The antibody Fv studied here covers a broad surface of a PemK-like protein: a helix near the N-terminus, several strands, and loops that mix polar and hydrophobic groups.

Target sequence: MNSMTLMRRFILRDNSSLVGTIKSSRMPYYDVSTSSIKFKARPVLILKAENESGFSDFTVLPISSISKKKNIDPKFDVEVPKNMYPLLQLTKDECYIRCGKFMTIHQNDLGIPEISNLKDSYPDLWEHIISLAKEYISDVK

Starting antibody: VH: QVQLQESGPGLVKPSQTLSLTCSFSGFPFTFKSERIGWIRQPSGKGLEWLAHIWASDDKDYNPSLKSRLTISKDTSKNQVSLKITSVTAADTAVYFCARYQGGDPYLNSWGQGTLVTVSS VL: DIQMTQSTSSLSASVGDRVTITCRASQSVYSRVNWYQQKPGKAVKLLIYWATIRASGVPSRFSGSGSGTDYTLTISSLQQEDFATYFCQQNDGPPWTFGQGTKLEIK

Computed backbone of the complex, before any changes:
Amino acid sequence: MNSMTLMRRFILRDNSSLVGTIKSSRMPYYDVSTSSIKFKARPVLILKAENESGFSDFTVLPISSISKKKNIDPKFDVEVPKNMYPLLQLTKDECYIRCGKFMTIHQNDLGIPEISNLKDSYPDLWEHIISLAKEYISDVK
Amino acid sequence: QVQLQESGPGLVKPSQTLSLTCSFSGFPFTFKSERIGWIRQPSGKGLEWLAHIWASDDKDYNPSLKSRLTISKDTSKNQVSLKITSVTAADTAVYFCARYQGGDPYLNSWGQGTLVTVSS
Amino acid sequence: DIQMTQSTSSLSASVGDRVTITCRASQSVYSRVNWYQQKPGKAVKLLIYWATIRASGVPSRFSGSGSGTDYTLTISSLQQEDFATYFCQQNDGPPWTFGQGTKLEIK
């Protein structure tokens, strides 16, 4: 492979450095109206890389707008209003980091560039999210 | 609202340096995930990505052209510039600047393009 | 470099037709394919990204599909304003290469 600097930004990045970042993701969903699997782009917060370097899956929390209030978990859905957290660069005003909705995402379903770095920009928020995620897991038996 | 507009010399003689400017508005261009790139299109041909610059001032170039390209920005003027050295007729094209938003790998806002002709 | 080939350079169709434009990558690109619309004198417009996801404000008659090396853009019912040139682009590996374009002519 050509060792040009272009590749270093998109291929040679240490996977552990992605922890705490927000990336776009390609997520499947079932569309009841067409009875088929469709895809949408959704921001995710990266919690863990399965491999420190090279090809990896990632443990993530989805970030979404929750249109129905009854679907909001008052404890595990952390609101991140755009006006309070502008450095997250989320496009919608009413987003939630869903700390109880862990997902494993293949590297090929993540956007290559990062959207933002939550851990660096909002370290108190990061610690809060991690605490909630750990609490959620503690109830798994 | 996001706007980008290219400006350039129109006509450049062979062996000279082509200088292009992209003036932008409607976004602050301050976050790591933001970048502005240059794409060109020779007449009747396809699109060729040239370079992009990140808000952090990091730069990436098309390897086939890297030795001739310099991308830079002036944040005080909301401008991104591209220089192409030692031009030939092969550099005759419409030149576009465009924006990537939110770390996404696609160009979601484009300028209208500016024609540059390399001719004696 | 990853080559993107649009085998059809020009295509004629009538208003109301279903139109399919194809794009082939020289290697698997894992659905990291975008589609753009170019009209003379206007800014290029993003239509589809990640092979299947419509960009904001793009009419539902536009859809994308494909996997591996083979990708398609479909216009389900062609409208007068869809007269344009359409480009695919891969963003799996730099440089971010484009197809040569397919010009859609409405008759």

All structures and binding changes come from a computational model assessing predicted interfaces, not from measurement. Antibody residues carry H: (heavy) or L: (light), target residues have no prefix, and numbering is sequential along each chain. Each variant is compared with the parent sequence, the best design so far.

## H:F31S

What happens when H:F31S puts serine in CDR-H1? Predicted binding is far weaker. The phenylalanine rests against L87 and Q89, whereas the variant has no reliable modelled placement. A small polar side chain probably cannot replace that nonpolar surface.

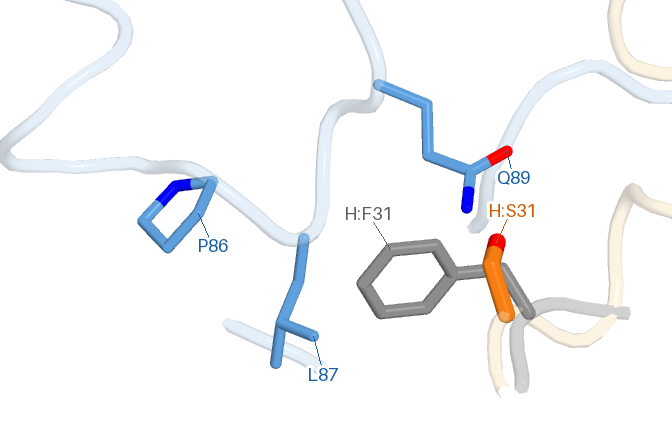
H:F31S is overlaid on the parent pose, with the old side chain gray, the new one orange and target P86, L87 and Q89 blue. The close-ups each come from a single predicted structure, whose polar contacts are dashed; only those that persist from model to model count as bonds in the text.

## H:F31H/L:N91Q

How does histidine fare there, alongside a longer CDR-L3 amide, in H:F31H/L:N91Q? The pair is computed to be strongly unfavorable. Histidine offers L87 and Q89 a more polar ring, while the original L:N91 only grazes I112. The binding geometry becomes uncertain, and neither mutation can be blamed alone.

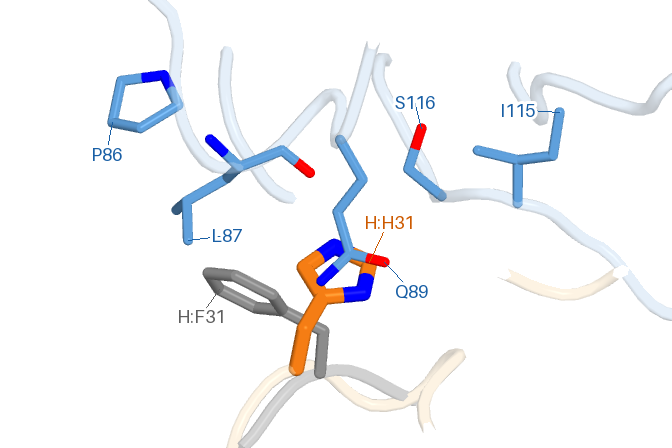
H:F31H is overlaid on the parent pose near L87 and Q89.

## H:D58T/L:Y30H/L:D92L

What follows when H:D58T/L:Y30H/L:D92L alters three loops? This variant comes out far behind in the prediction. Threonine cannot keep the H:D58 salt bridge to R9, a plausible cost. However, L:Y30 against N108 and L:D92 near I112 also change, and no dependable structure separates the effects.

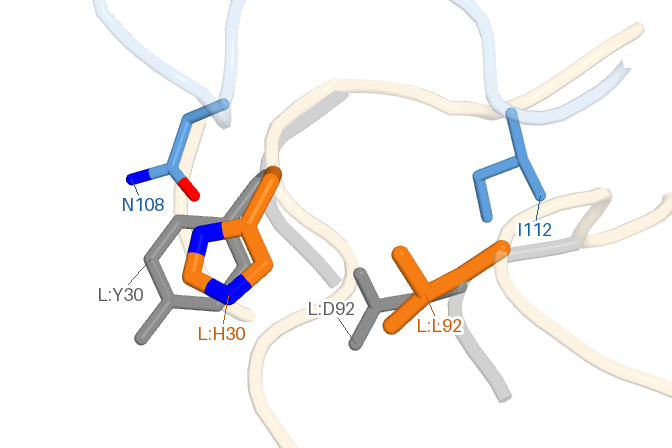
L:Y30H and L:D92L appear with N108 and I112.

## H:E34D/L:Y30H

And if that CDR-L1 histidine accompanies a shorter CDR-H1 acid, as H:E34D/L:Y30H? Predicted binding is much stronger, and this becomes the parent sequence. Histidine still meets N108, while aspartate gives up a marginal touch on Q89. Elsewhere, L:P94 gains F10 and H:F31 loses L87. These small shifts do not readily explain so large a gain.

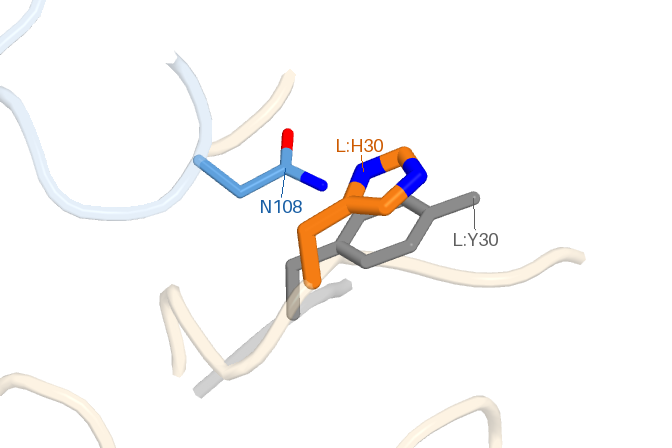
L:Y30H is shown beside N108.

## H:D60I

What does H:D60I, exchanging charge for hydrocarbon in CDR-H2, do? It is predicted to destabilize the complex. Aspartate lies against L6 and forms a salt bridge with R9; isoleucine holds neither. Neighbors also lose packing on R9 and F10, suggesting that the acid helps seat this loop on the helix.

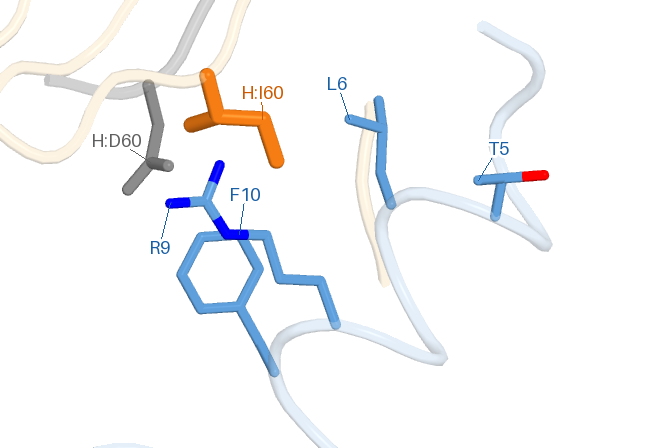
H:D60I appears with L6, R9 and F10.

## H:K32Q/H:S33W/L:W50I

How does H:K32Q/H:S33W/L:W50I fare, adding tryptophan to CDR-H1 and removing one from CDR-L2? It is computed to be highly unfavorable. In the parent, H:S33 hydrogen-bonds to Q89 and the I115 backbone, and L:W50 spreads across S24, S25, R26, L110 and G111. The variant cannot be placed confidently; crowding at H:33 and lost coverage at L:50 are both possible causes.

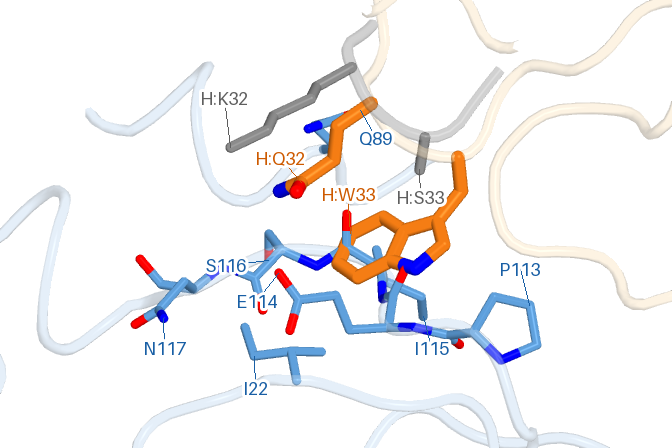
H:S33W and H:K32Q are overlaid on the parent pose near Q89, E114 and I115.

## H:K32Q/H:R35G/H:W54Y

What comes of changing the first two heavy-chain loops with H:K32Q/H:R35G/H:W54Y? Predicted binding is much weaker. Glutamine engages Q89 and tyrosine hydrogen-bonds to R9, but the tryptophan's contact with F10 disappears, as do the light touches of H:R35 on F10 and P113. H:S33 also loses its bond to I115. New polar contacts may not repay uncovering hydrophobic F10.

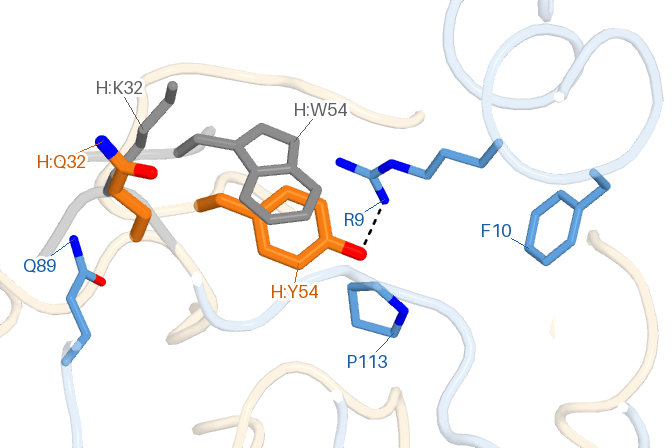
H:W54Y and H:K32Q are drawn with R9, F10, Q89 and P113.

## H:S33Y

How does a lone aromatic substitution in CDR-H1, H:S33Y, compare? It comes out behind in the prediction. Tyrosine lies along E114, I115 and S116, and other residues gain packing, but serine's hydrogen bonds to Q89 and I115 vanish. The added bulk seems a poor exchange for that compact fit.

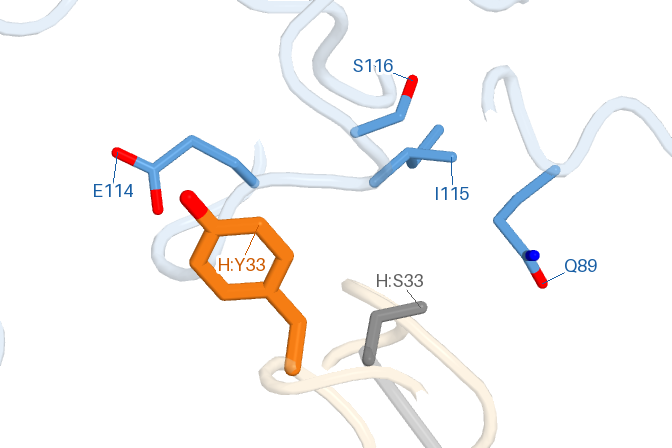
H:S33Y appears with Q89, E114, I115 and S116.

## H:P105D

What happens when H:P105D replaces a CDR-H3 proline? The mutation is predicted to stabilize the complex and joins the parent sequence. Proline makes no consistent contact, whereas aspartate reaches P113, although CDR-H2 loses some packing on R9 and F10. No new salt bridge appears, so a freer backbone may matter more than the charge.

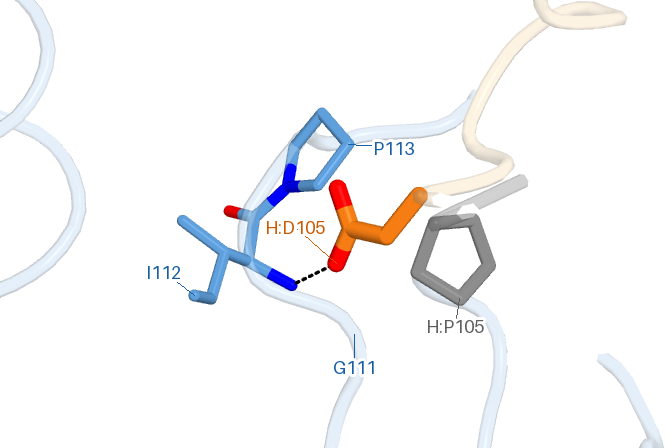
H:P105D is shown with G111, I112 and P113.

## H:F31T/H:S33G/H:D104L

Where does H:F31T/H:S33G/H:D104L land, trimming CDR-H1 and adding leucine to CDR-H3? Predicted binding is weaker. Threonine retains contact with Q89, but glycine drops serine's hydrogen bonds, and leucine merely brushes S24 and P113. A new salt bridge between H:K32 and E114 apparently fails to compensate.

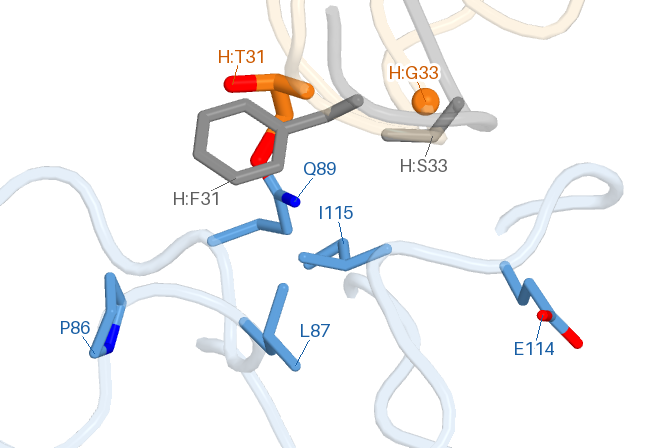
H:F31T and H:S33G appear with Q89, E114 and I115.

## H:D60P/H:Y61I/H:G102Y

What about reshaping CDR-H2 and CDR-H3 through H:D60P/H:Y61I/H:G102Y? The combination is computed to be unfavorable. Where glycine only skims I115, tyrosine contacts Q89, T91 and I115 and hydrogen-bonds to Q89. Yet the antibody shifts, H:S33 loses its Q89 bond, and helix contacts fall away, including that of H:D60 with M7. A local gain may come at a distant cost.

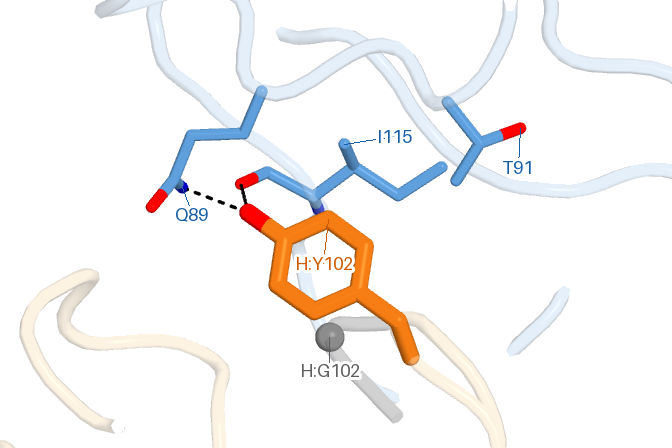
H:G102Y is drawn with Q89, T91 and I115.

## H:F31L/H:G102P/L:T52S

How does H:F31L/H:G102P/L:T52S, spanning CDR-H1, CDR-H3 and CDR-L2, perform? It comes out ahead in the prediction, and all three mutations are carried forward. Leucine stays against Q89, proline has no lasting contact, and serine remains at the edge of R26 and F39. H:S33 loses its hydrogen bonds, while new ones link the H:K32 backbone to Q89 and H:D104 to S24. Leucine may preserve nonpolar bulk while proline stiffens its loop, but neither effect is isolated.

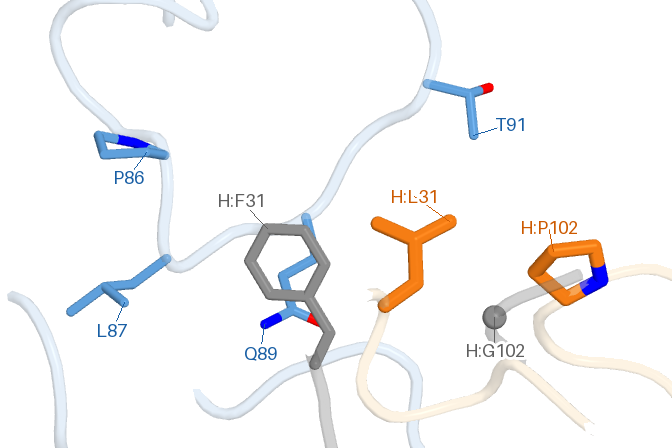
H:F31L and H:G102P appear with L87, Q89 and T91.

## H:H52M

What does a flexible methionine bring to CDR-H2 in H:H52M? Predicted binding is essentially unchanged, so the parent sequence stays. Histidine hardly reaches L6, methionine finds no steady partner, and L:P94 loses M7. The position appears peripheral in this parent.

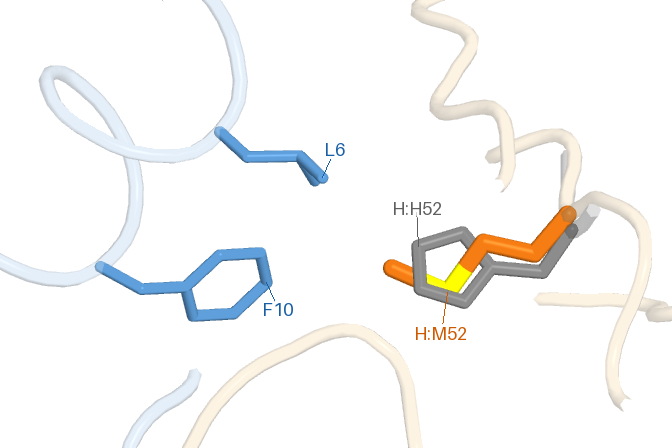
H:H52M is shown with L6 and F10.

## L:R32M/L:I53E

What results when L:R32M/L:I53E changes the charge of CDR-L1 and CDR-L2? The pair is predicted to destabilize the complex severely. Methionine cannot reproduce arginine's hydrogen bonds to the backbone of Q107, N108 and L110, and glutamate puts charge where isoleucine meets F39 and K40. Either could explain why no trustworthy bound arrangement emerges.

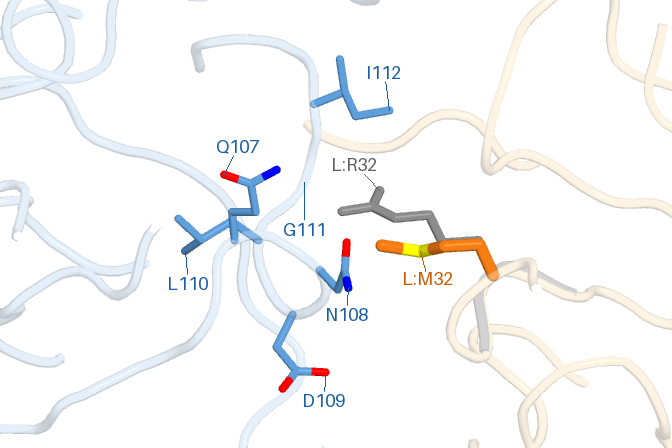
L:R32M is overlaid on the parent pose near Q107, N108, L110 and I112.

## What the predictions favor

The best design carries H:F31L/H:E34D/H:G102P/H:P105D/L:Y30H/L:T52S, with a confidently modelled interface and far stronger predicted binding than the start.

Final antibody: VH: QVQLQESGPGLVKPSQTLSLTCSFSGFPFTLKSDRIGWIRQPSGKGLEWLAHIWASDDKDYNPSLKSRLTISKDTSKNQVSLKITSVTAADTAVYFCARYQPGDDYLNSWGQGTLVTVSS VL: DIQMTQSTSSLSASVGDRVTITCRASQSVHSRVNWYQQKPGKAVKLLIYWASIRASGVPSRFSGSGSGTDYTLTISSLQQEDFATYFCQQNDGPPWTFGQGTKLEIK

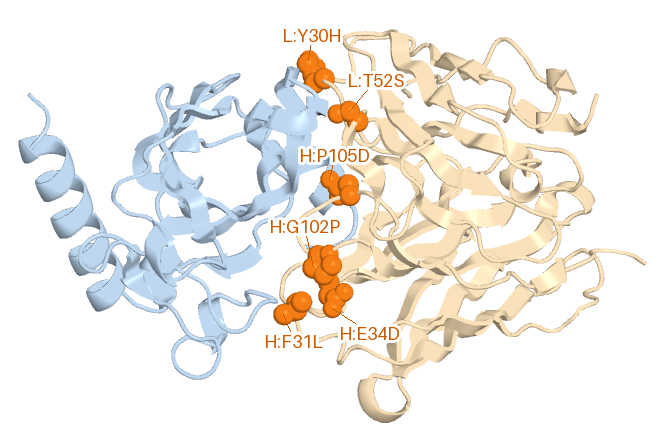
The final complex shows the target in pale blue, the antibody in pale orange and the mutated side chains as orange spheres.

On the light chain, the predictions favor keeping the hydrogen-bond donor L:R32 against the Q107–L110 backbone, with aromatic L:W50 and hydrophobic L:I53 on the strands, although these are changed only in combinations. L:P94 and L:W96 supply nonpolar cover for the helix at L6 and F10.

On the heavy chain, they favor a sizable nonpolar residue at H:31 beside Q89, a small serine at H:33, tryptophan at H:54 near R9 and P113, and aspartates at H:60 by the helix and H:105 by P113.

They disfavor polar replacements at H:31, aromatics at H:33 and removal of the CDR-H2 acids. Above all, they caution against gaining new contacts at the expense of those already holding the target's helix and loops.